Interface changes in a nanobody designed against ribonuclease VapC

The target is VapC, a bacterial ribonuclease, and the binder is a nanobody, numbered sequentially along its chain rather than by an antibody scheme. All structures here are predictions, and every effect on binding is a computational judgment of a modelled interface, not a measurement.

Target sequence: MTVVDTNVLIDIFSDDPTWARWSTEQVIAAGNAGPVVTTPINYAELSARFDKRSDLTAWLDRLEVKLEETPPDALFRAGKAFAAYRESGGPRTSLLADFLIGAHAEVIGHAILTRDTRRFRTYFPAVRLIAPDTP

Starting nanobody: QVQLVESGGGLVQPGGSLRLSCAASGSDSIINIMGWYRQAPGEQRESVASMGRTGTTEYADSVKGRFTISRDNAKNTVALQMNSLKPEDTAVYYCHALTERRGRFSIYWGQGTQVTVSS

Predicted complex (target, then binder):
Amino acid sequence: MTVVDTNVLIDIFSDDPTWARWSTEQVIAAGNAGPVVTTPINYAELSARFDKRSDLTAWLDRLEVKLEETPPDALFRAGKAFAAYRESGGPRTSLLADFLIGAHAEVIGHAILTRDTRRFRTYFPAVRLIAPDTP
Amino acid sequence: QVQLVESGGGLVQPGGSLRLSCAASGSDSIINIMGWYRQAPGEQRESVASMGRTGTTEYADSVKGRFTISRDNAKNTVALQMNSLKPEDTAVYYCHALTERRGRFSIYWGQGTQVTVSS
């Protein structure tokens, strides 16, 4: 099972000239390997780009991406990871959203399809990341 | 506001071909993705094919190798060439578009065109 991150979905919706092909191919490949989901936090992030919730739901359905509830154990894990990050002096540019997404995937046992791996690697090192190879 | 108008549906024998066309008109929105859904009576609507402005395509497994989507960005049209048609392809085919204006996405739908494959 795979959690698809907001940036991958935005690539597809915007037909991004750099990433739309890669992001589309990865969502298809993940769907062939198993269920593809997004989290409540990702849904909220996507909602900023849509005027109608029904339009967002229709495109997620078209991609066969389901909204998956975040269990309380994952919510708690995310809060602890975020507190540890802040205690270590992490830059203010990192958001609780990344910790919520990472903890969701870790607790349930999903891979994450994303273009932004930085915060997942440190606090969720056991989570498999599907990301572009970059030189 | 974007309006989508389909054409090219009809009745055809199994093994035959049809070409659907859809023209988009209206506002200054960028049309990121155009494509086709279909719905048979009593069934859920399903995606058939889509194409982005940059050429990225997606096809349903049931139509791969038989259907071809194409797009003319200058005219804002999308076409679906349907070959080797089967009775299972009988449905109303809807054009759709995902548009973007000032960073906001919207979806528009055509009225639908009937495709009937019957011996």
């Amino acid at each position: 099972m795979t959690v698809v991150d907001t940036n991958v979905l935005i690539d597809i919706f915007s037909d991004d000239p750099t990433w739309a092909r890669w992001s589309t191919e990865q969502v298809i490949a993940a769907g062939n390997a198993g269920p593809v989901v997004t989290t409540p936090i990702n849904y909220a992030e996507l909602s900023a780009r849509f005027d109608k919730r029904s339009d967002l739901t229709a495109w997620l359905d078209r991609l066969e991406v389901k909204l998956e509830e975040t269990p309380p154990d994952a919510l708690f894990r995310a809060g602890k990871a975020f507190a540890a990050y802040r205690e270590s002096g992490g830059p203010r540019t990192s958001l609780l959203a990344d910790f919520l997404i990472g903890a969701h995937a870790e607790v349930i046992g999903h891979a994450i399809l994303t273009r932004d791996t930085r915060r997942f690697r440190t606090y969720f090192p056991a989570v498999r990341l599907i990301a572009p190879d970059t030189p | 506001q974007v309006q989508l108008v389909e054409s090219g549906g009809g009745l055809v024998q199994p093994g035959g071909s049809l070409r659907l066309s859809c023209a988009a008109s209206g506002s200054d929105s960028i049309i990121n993705i155009m494509g086709w859904y279909r719905q048979a009576p009593g069934e859920q609507r399903e995606s058939v094919a889509s194409m982005g402005r940059t050429g990225t395509t997606e096809y349903a497994d049931s139509v791969k190798g038989r259907f071809t989507i194409s797009r003319d960005n200058a005219k804002n049209t999308v076409a679906l060439q349907m070959n080797s048609l089967k009775p299972e392809d009988t449905a109303v085919y809807y054009c759709h578009a995902l548009t973007e204006r000032r960073g906001r996405f919207s979806i528009y739908w055509g009225q639908g065109t009937q495709v009937t494959v019957s011996s």

The site on VapC is largely helical. It combines nonpolar residues such as F13, I28, F50 and W59 with the acids D15, D51 and D55 and the arginines R49 and R62. Each trial alters the baseline, the best design up to that point, and is compared with it.

Trial 1. T54S removes a methyl group from a CDR2 threonine that hydrogen-bonds to target D15 through backbone and side chain and rests against D15 and P17. Predicted affinity is essentially unchanged, and the baseline stays. Serine keeps both hydrogen bonds but not the packing, suggesting that the methyl group adds little.

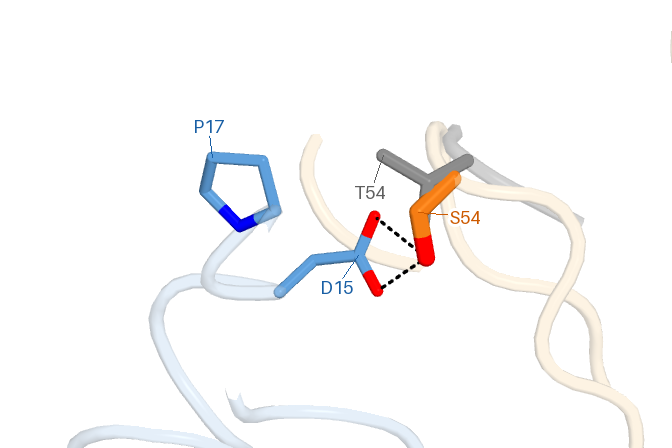
T54S beside target D15 and P17, with the old side chain gray, the new one orange and target residues blue. Dashes in these pictures mark polar contacts in a single prediction; a bond that most other predictions lack is treated as absent in the text.

Trial 2. S106N and I107Q alter CDR3, where S106 only grazes target D55, while I107 lies against D55 and W59 and makes a backbone hydrogen bond to D55. The pair is strongly disfavored by the calculation. No reliable pose emerges. A polar amide may suit the tryptophan's surface poorly, but the two changes cannot be separated.

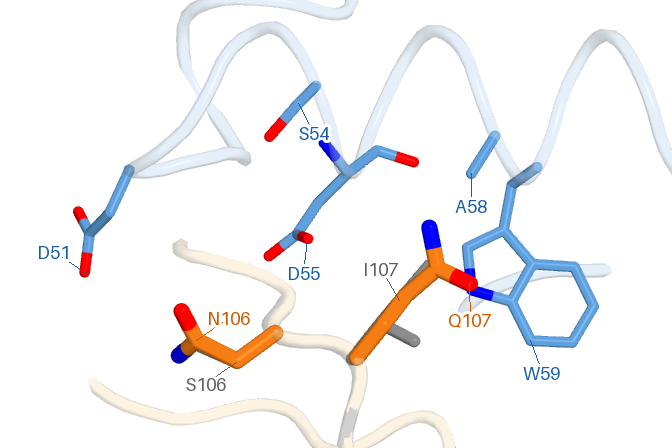
S106N and I107Q laid onto the baseline pose, near target D51, D55 and W59.

Trial 3. R104N and F105I replace an arginine that forms a salt bridge with target D51 and a phenylalanine nestled among target I10, F13, S14, R49 and F50. The variant is a far poorer predicted binder. The model cannot place it with confidence. Lost contact at D51, a less well filled pocket, or both could be responsible.

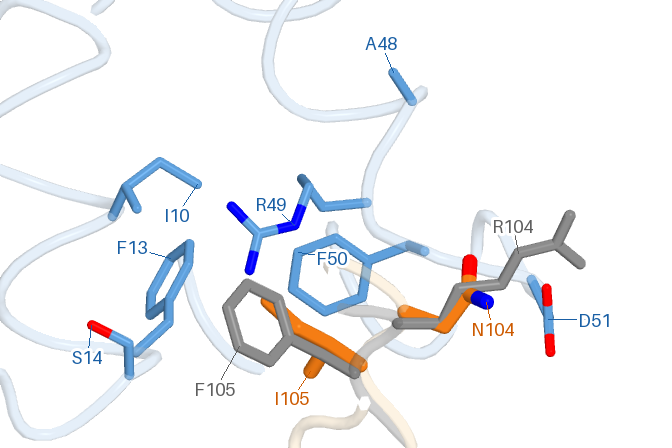
R104N and F105I laid onto the baseline pose, near target F13, R49, F50 and D51.

Trial 4. R53Y changes a CDR2 residue whose backbone bonds to target D15, and R104S shortens the partner of target D51. Predicted affinity falls sharply. Again there is no dependable pose. Serine probably covers little of the surface near D51, though the tyrosine may also interfere.

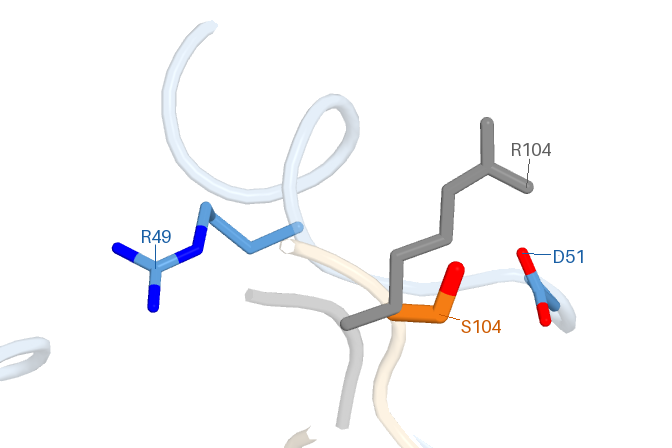
R104S laid onto the baseline pose, near target R49 and D51.

Trial 5. I107V trims one carbon from the side chain lying against target D55 and W59. The predicted effect is neutral, and the change is not kept. Valine preserves both contacts and the backbone bond to D55, so a smaller branched hydrocarbon appears sufficient.

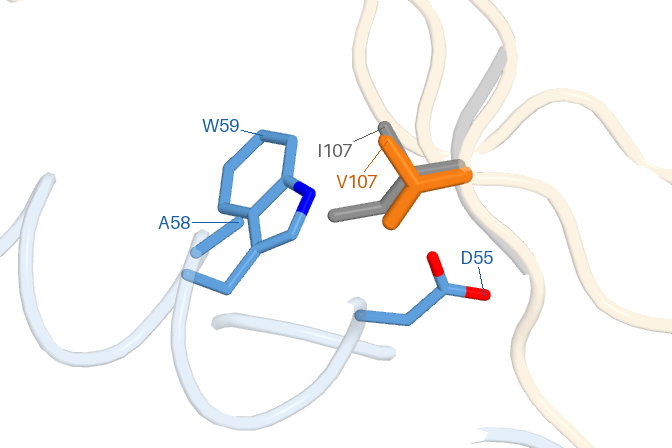
I107V beside target D55, A58 and W59.

Trial 6. S50G removes a CDR2 hydroxyl that bonds to target R62, and I107E puts an acid in place of the isoleucine against target D55 and W59. Together they are expected to hurt binding badly. Glycine scarcely reaches R62, although binder S47 picks up a hydrogen bond to it. The glutamate loses W59 and sits close to the negative charge of D55. Repulsion is a plausible cause, but the glycine may contribute.

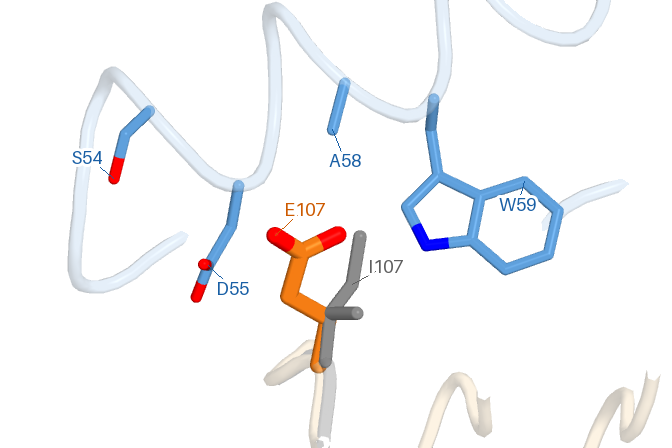
I107E beside target D55 and W59.

Trial 7. R104N, now alone, replaces the arginine paired with target D51. The predicted effect is strongly negative, and no convincing pose is found. This change could therefore account for trial 3 without any help from F105I. Asparagine lacks both the charge and the hydrocarbon stretch of arginine, and this trial cannot say which matters.

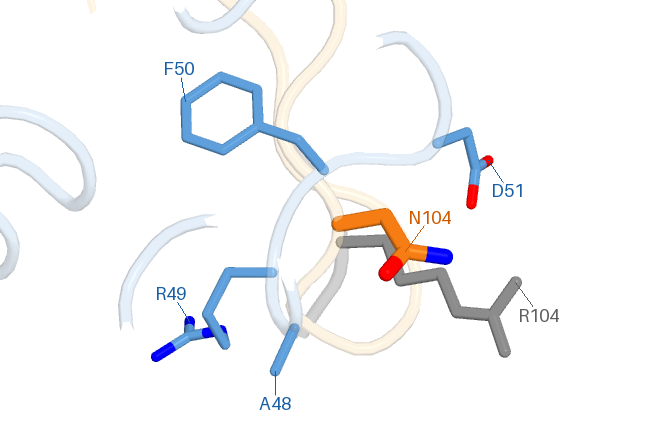
R104N laid onto the baseline pose, near target R49, F50 and D51.

Trial 8. S50T adds a methyl group to the serine bonded to target R62, while F105W enlarges the ring seated among target I10, F13 and F50. The calculation heavily disfavors the combination. Its placement is too uncertain to yield contacts. Tryptophan may overfill the pocket, or threonine may crowd its own surroundings.

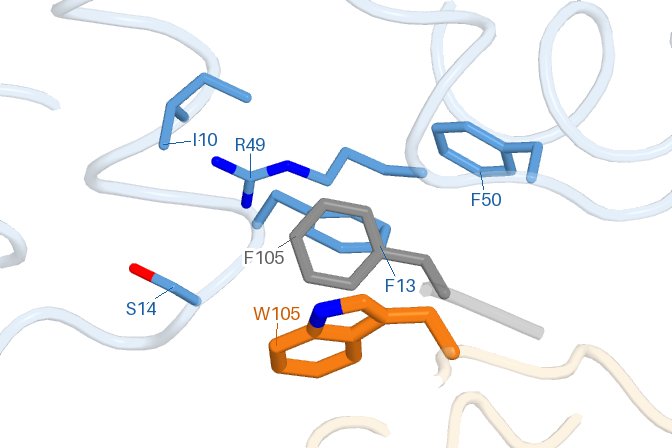
F105W among target I10, F13, S14, R49 and F50.

Trial 9. E58I exchanges a CDR2 glutamate, which touches target I28 and forms a salt bridge with R62, for a nonpolar residue. Predicted affinity rises, and the variant becomes the baseline. Isoleucine lies against target T24, I28 and R62, while framework S47 of the binder now touches R62 and hydrogen-bonds to it. A hydrocarbon probably suits this helical patch better, with S47 partly making up for the lost ion pair.

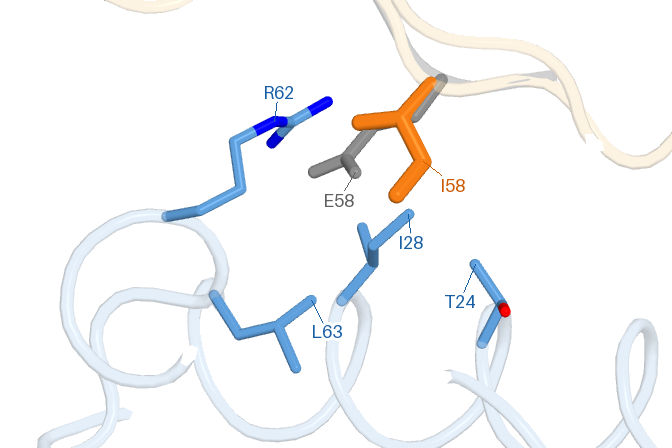
E58I beside target T24, I28, R62 and L63.

Trial 10. S50R and S106M enlarge two serines, the first bonded to target R62 and the second just brushing target D51 and D55. The result is a much poorer predicted binder. The arginine presses against target W59 and R62, and the methionine reaches D51. However, binder S47 loses its bond to R62, I58 no longer touches R62, and I107 loses its backbone bond to D55. The added bulk, or a positive charge beside R62, may displace these contacts.

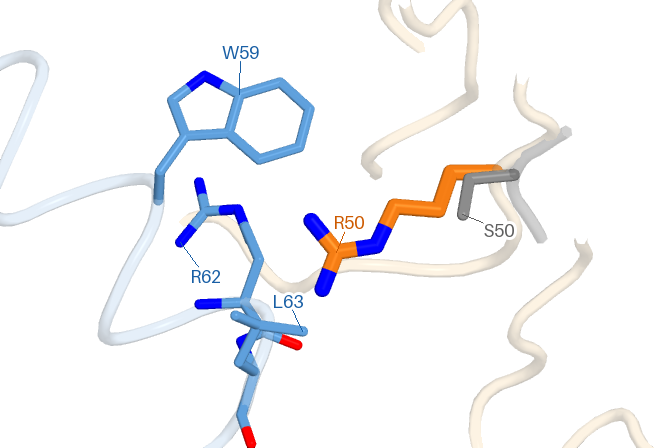
S50R beside target W59, R62 and L63.

Trial 11. R104I substitutes a branched hydrocarbon for the arginine that rests on target D51 and pairs with its charge. The change is favored by the calculation and joins E58I in the baseline. Isoleucine spreads over target R49, F50 and D51, and binder F105 gains a backbone-to-backbone hydrogen bond with D51. The salt bridge is thus dispensable in this design. A likely common thread is nonpolar contact, which isoleucine and the stem of arginine can supply but asparagine and serine largely cannot.

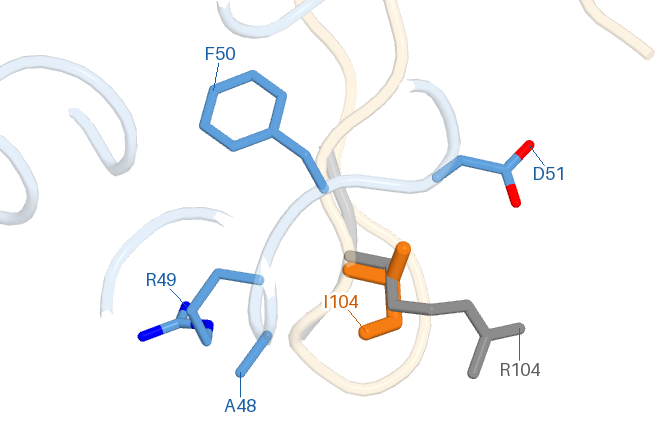
R104I beside target R49, F50 and D51.

Trial 12. G52L adds a side chain to a CDR2 glycine that makes only marginal contact with target D15. The change is expected to hurt and is dropped. Leucine and binder N32 both now lie against D15, so the contacts alone do not explain the decline. Leucine may shield the carboxylate from water or strain a loop that prefers glycine.

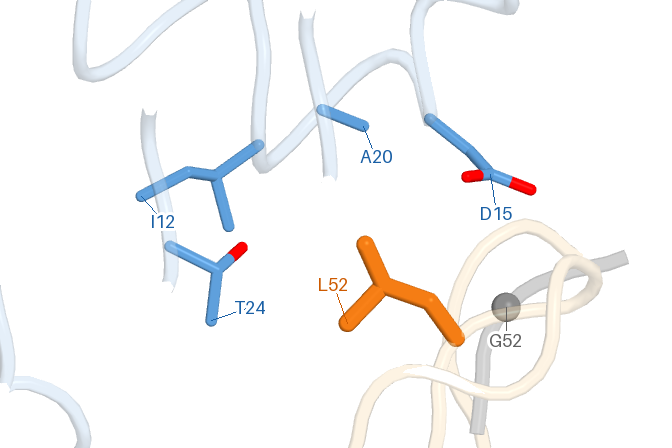
G52L near target I12, D15, A20 and T24.

Trial 13. Y59W changes a binder tyrosine with no consistent target contact, and I107V again shortens the residue against target D55 and W59. The predicted effect is positive, and both changes enter the baseline. The new tryptophan also makes no lasting contact, while valine keeps its packing and backbone bond at D55 but loses target W59. These contacts do not account for the gain. Since I107V was neutral on an earlier baseline, an indirect effect of Y59W is possible, but no variant isolates it.

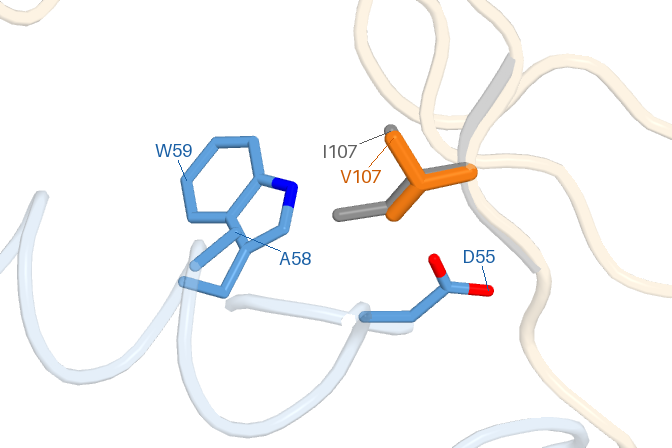
I107V near target D55, A58 and W59.

Trial 14. G103A adds a methyl group to a CDR3 glycine whose backbone bonds to target R49. F105E replaces the ring that contacts target F13, S14, R49 and F50, at a position backbone-bonded to R49 and D51. Predicted affinity drops steeply, and the complex cannot be modelled with confidence. Burying an acid among aromatic rings is probably costly, and alanine may also distort the loop.

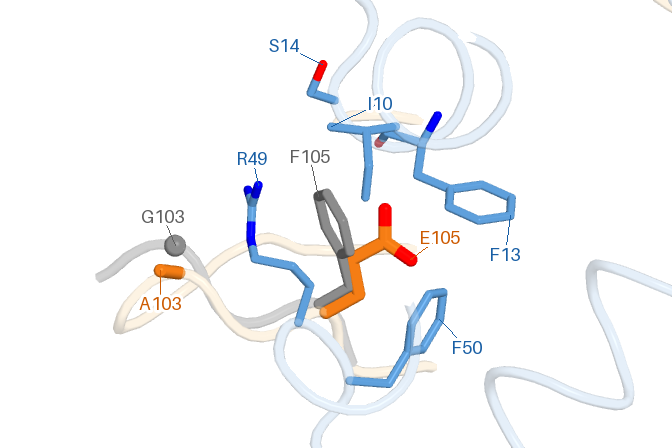
G103A and F105E laid onto the baseline pose, near target F13, R49 and F50.

Trial 15. R53Q changes the residue backbone-bonded to target D15, and I104R restores arginine where isoleucine covers target R49, F50 and D51. The pair is disfavored by the calculation. Glutamine keeps the D15 bond, the D51 salt bridge returns, and binder N32 and H96 gain hydrogen bonds to target S14 and R62, respectively. Yet the backbone bonds from binder F105 to D51 and from V107 to D55 disappear, as does the contact of I58 with R62. This agrees with trial 11 in pointing to isoleucine at 104, although R53Q may share in the loss.

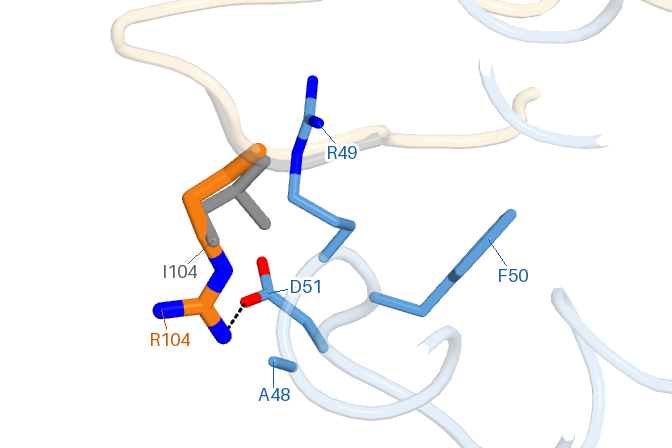
I104R beside target R49, F50 and D51.

The best design is the one from trial 13, carrying E58I, Y59W, R104I and I107V. It is a far better predicted binder than the starting nanobody, and its interface is modelled with confidence.

Final nanobody: QVQLVESGGGLVQPGGSLRLSCAASGSDSIINIMGWYRQAPGEQRESVASMGRTGTTIWADSVKGRFTISRDNAKNTVALQMNSLKPEDTAVYYCHALTERRGIFSVYWGQGTQVTVSS

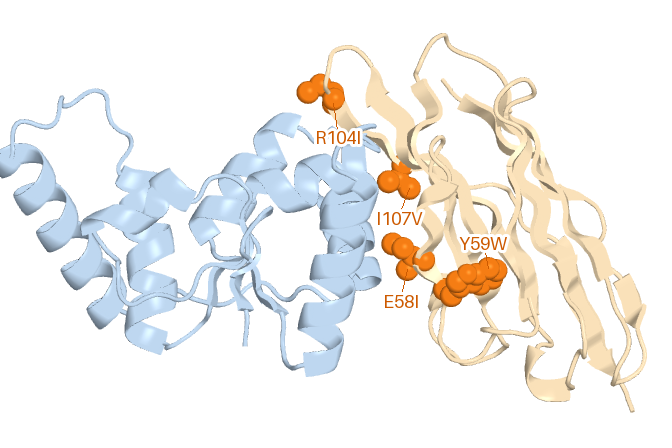
The final complex, with VapC pale blue, the nanobody pale orange and side chains that differ from the start as orange spheres.

Against this target, the predictions favor close nonpolar packing supported by backbone hydrogen bonds. In CDR3, that means isoleucine at 104 over target R49 to D51, and isoleucine or valine at 107 against target D55. Phenylalanine at 105, between target F13 and F50, and glycine at 103 appear worth keeping, though neither is ever replaced alone. In CDR2, the calculations prefer isoleucine at 58 against target T24, I28 and R62, a small hydroxyl residue at 54 for target D15, and glycine over leucine at 52. Tryptophan at binder position 59 accompanies a predicted gain without an evident contact. The models also retain binder I33, H96 and L98 on target W59, and E100 paired with target R49.

The predictions argue against a short polar residue at 104 and, less certainly because they come from paired changes, against an acid at 105, a polar or acidic residue at 107, and arginine at 50. They also caution against protecting every salt bridge, since at both 58 and 104 a well-placed hydrocarbon is expected to serve better.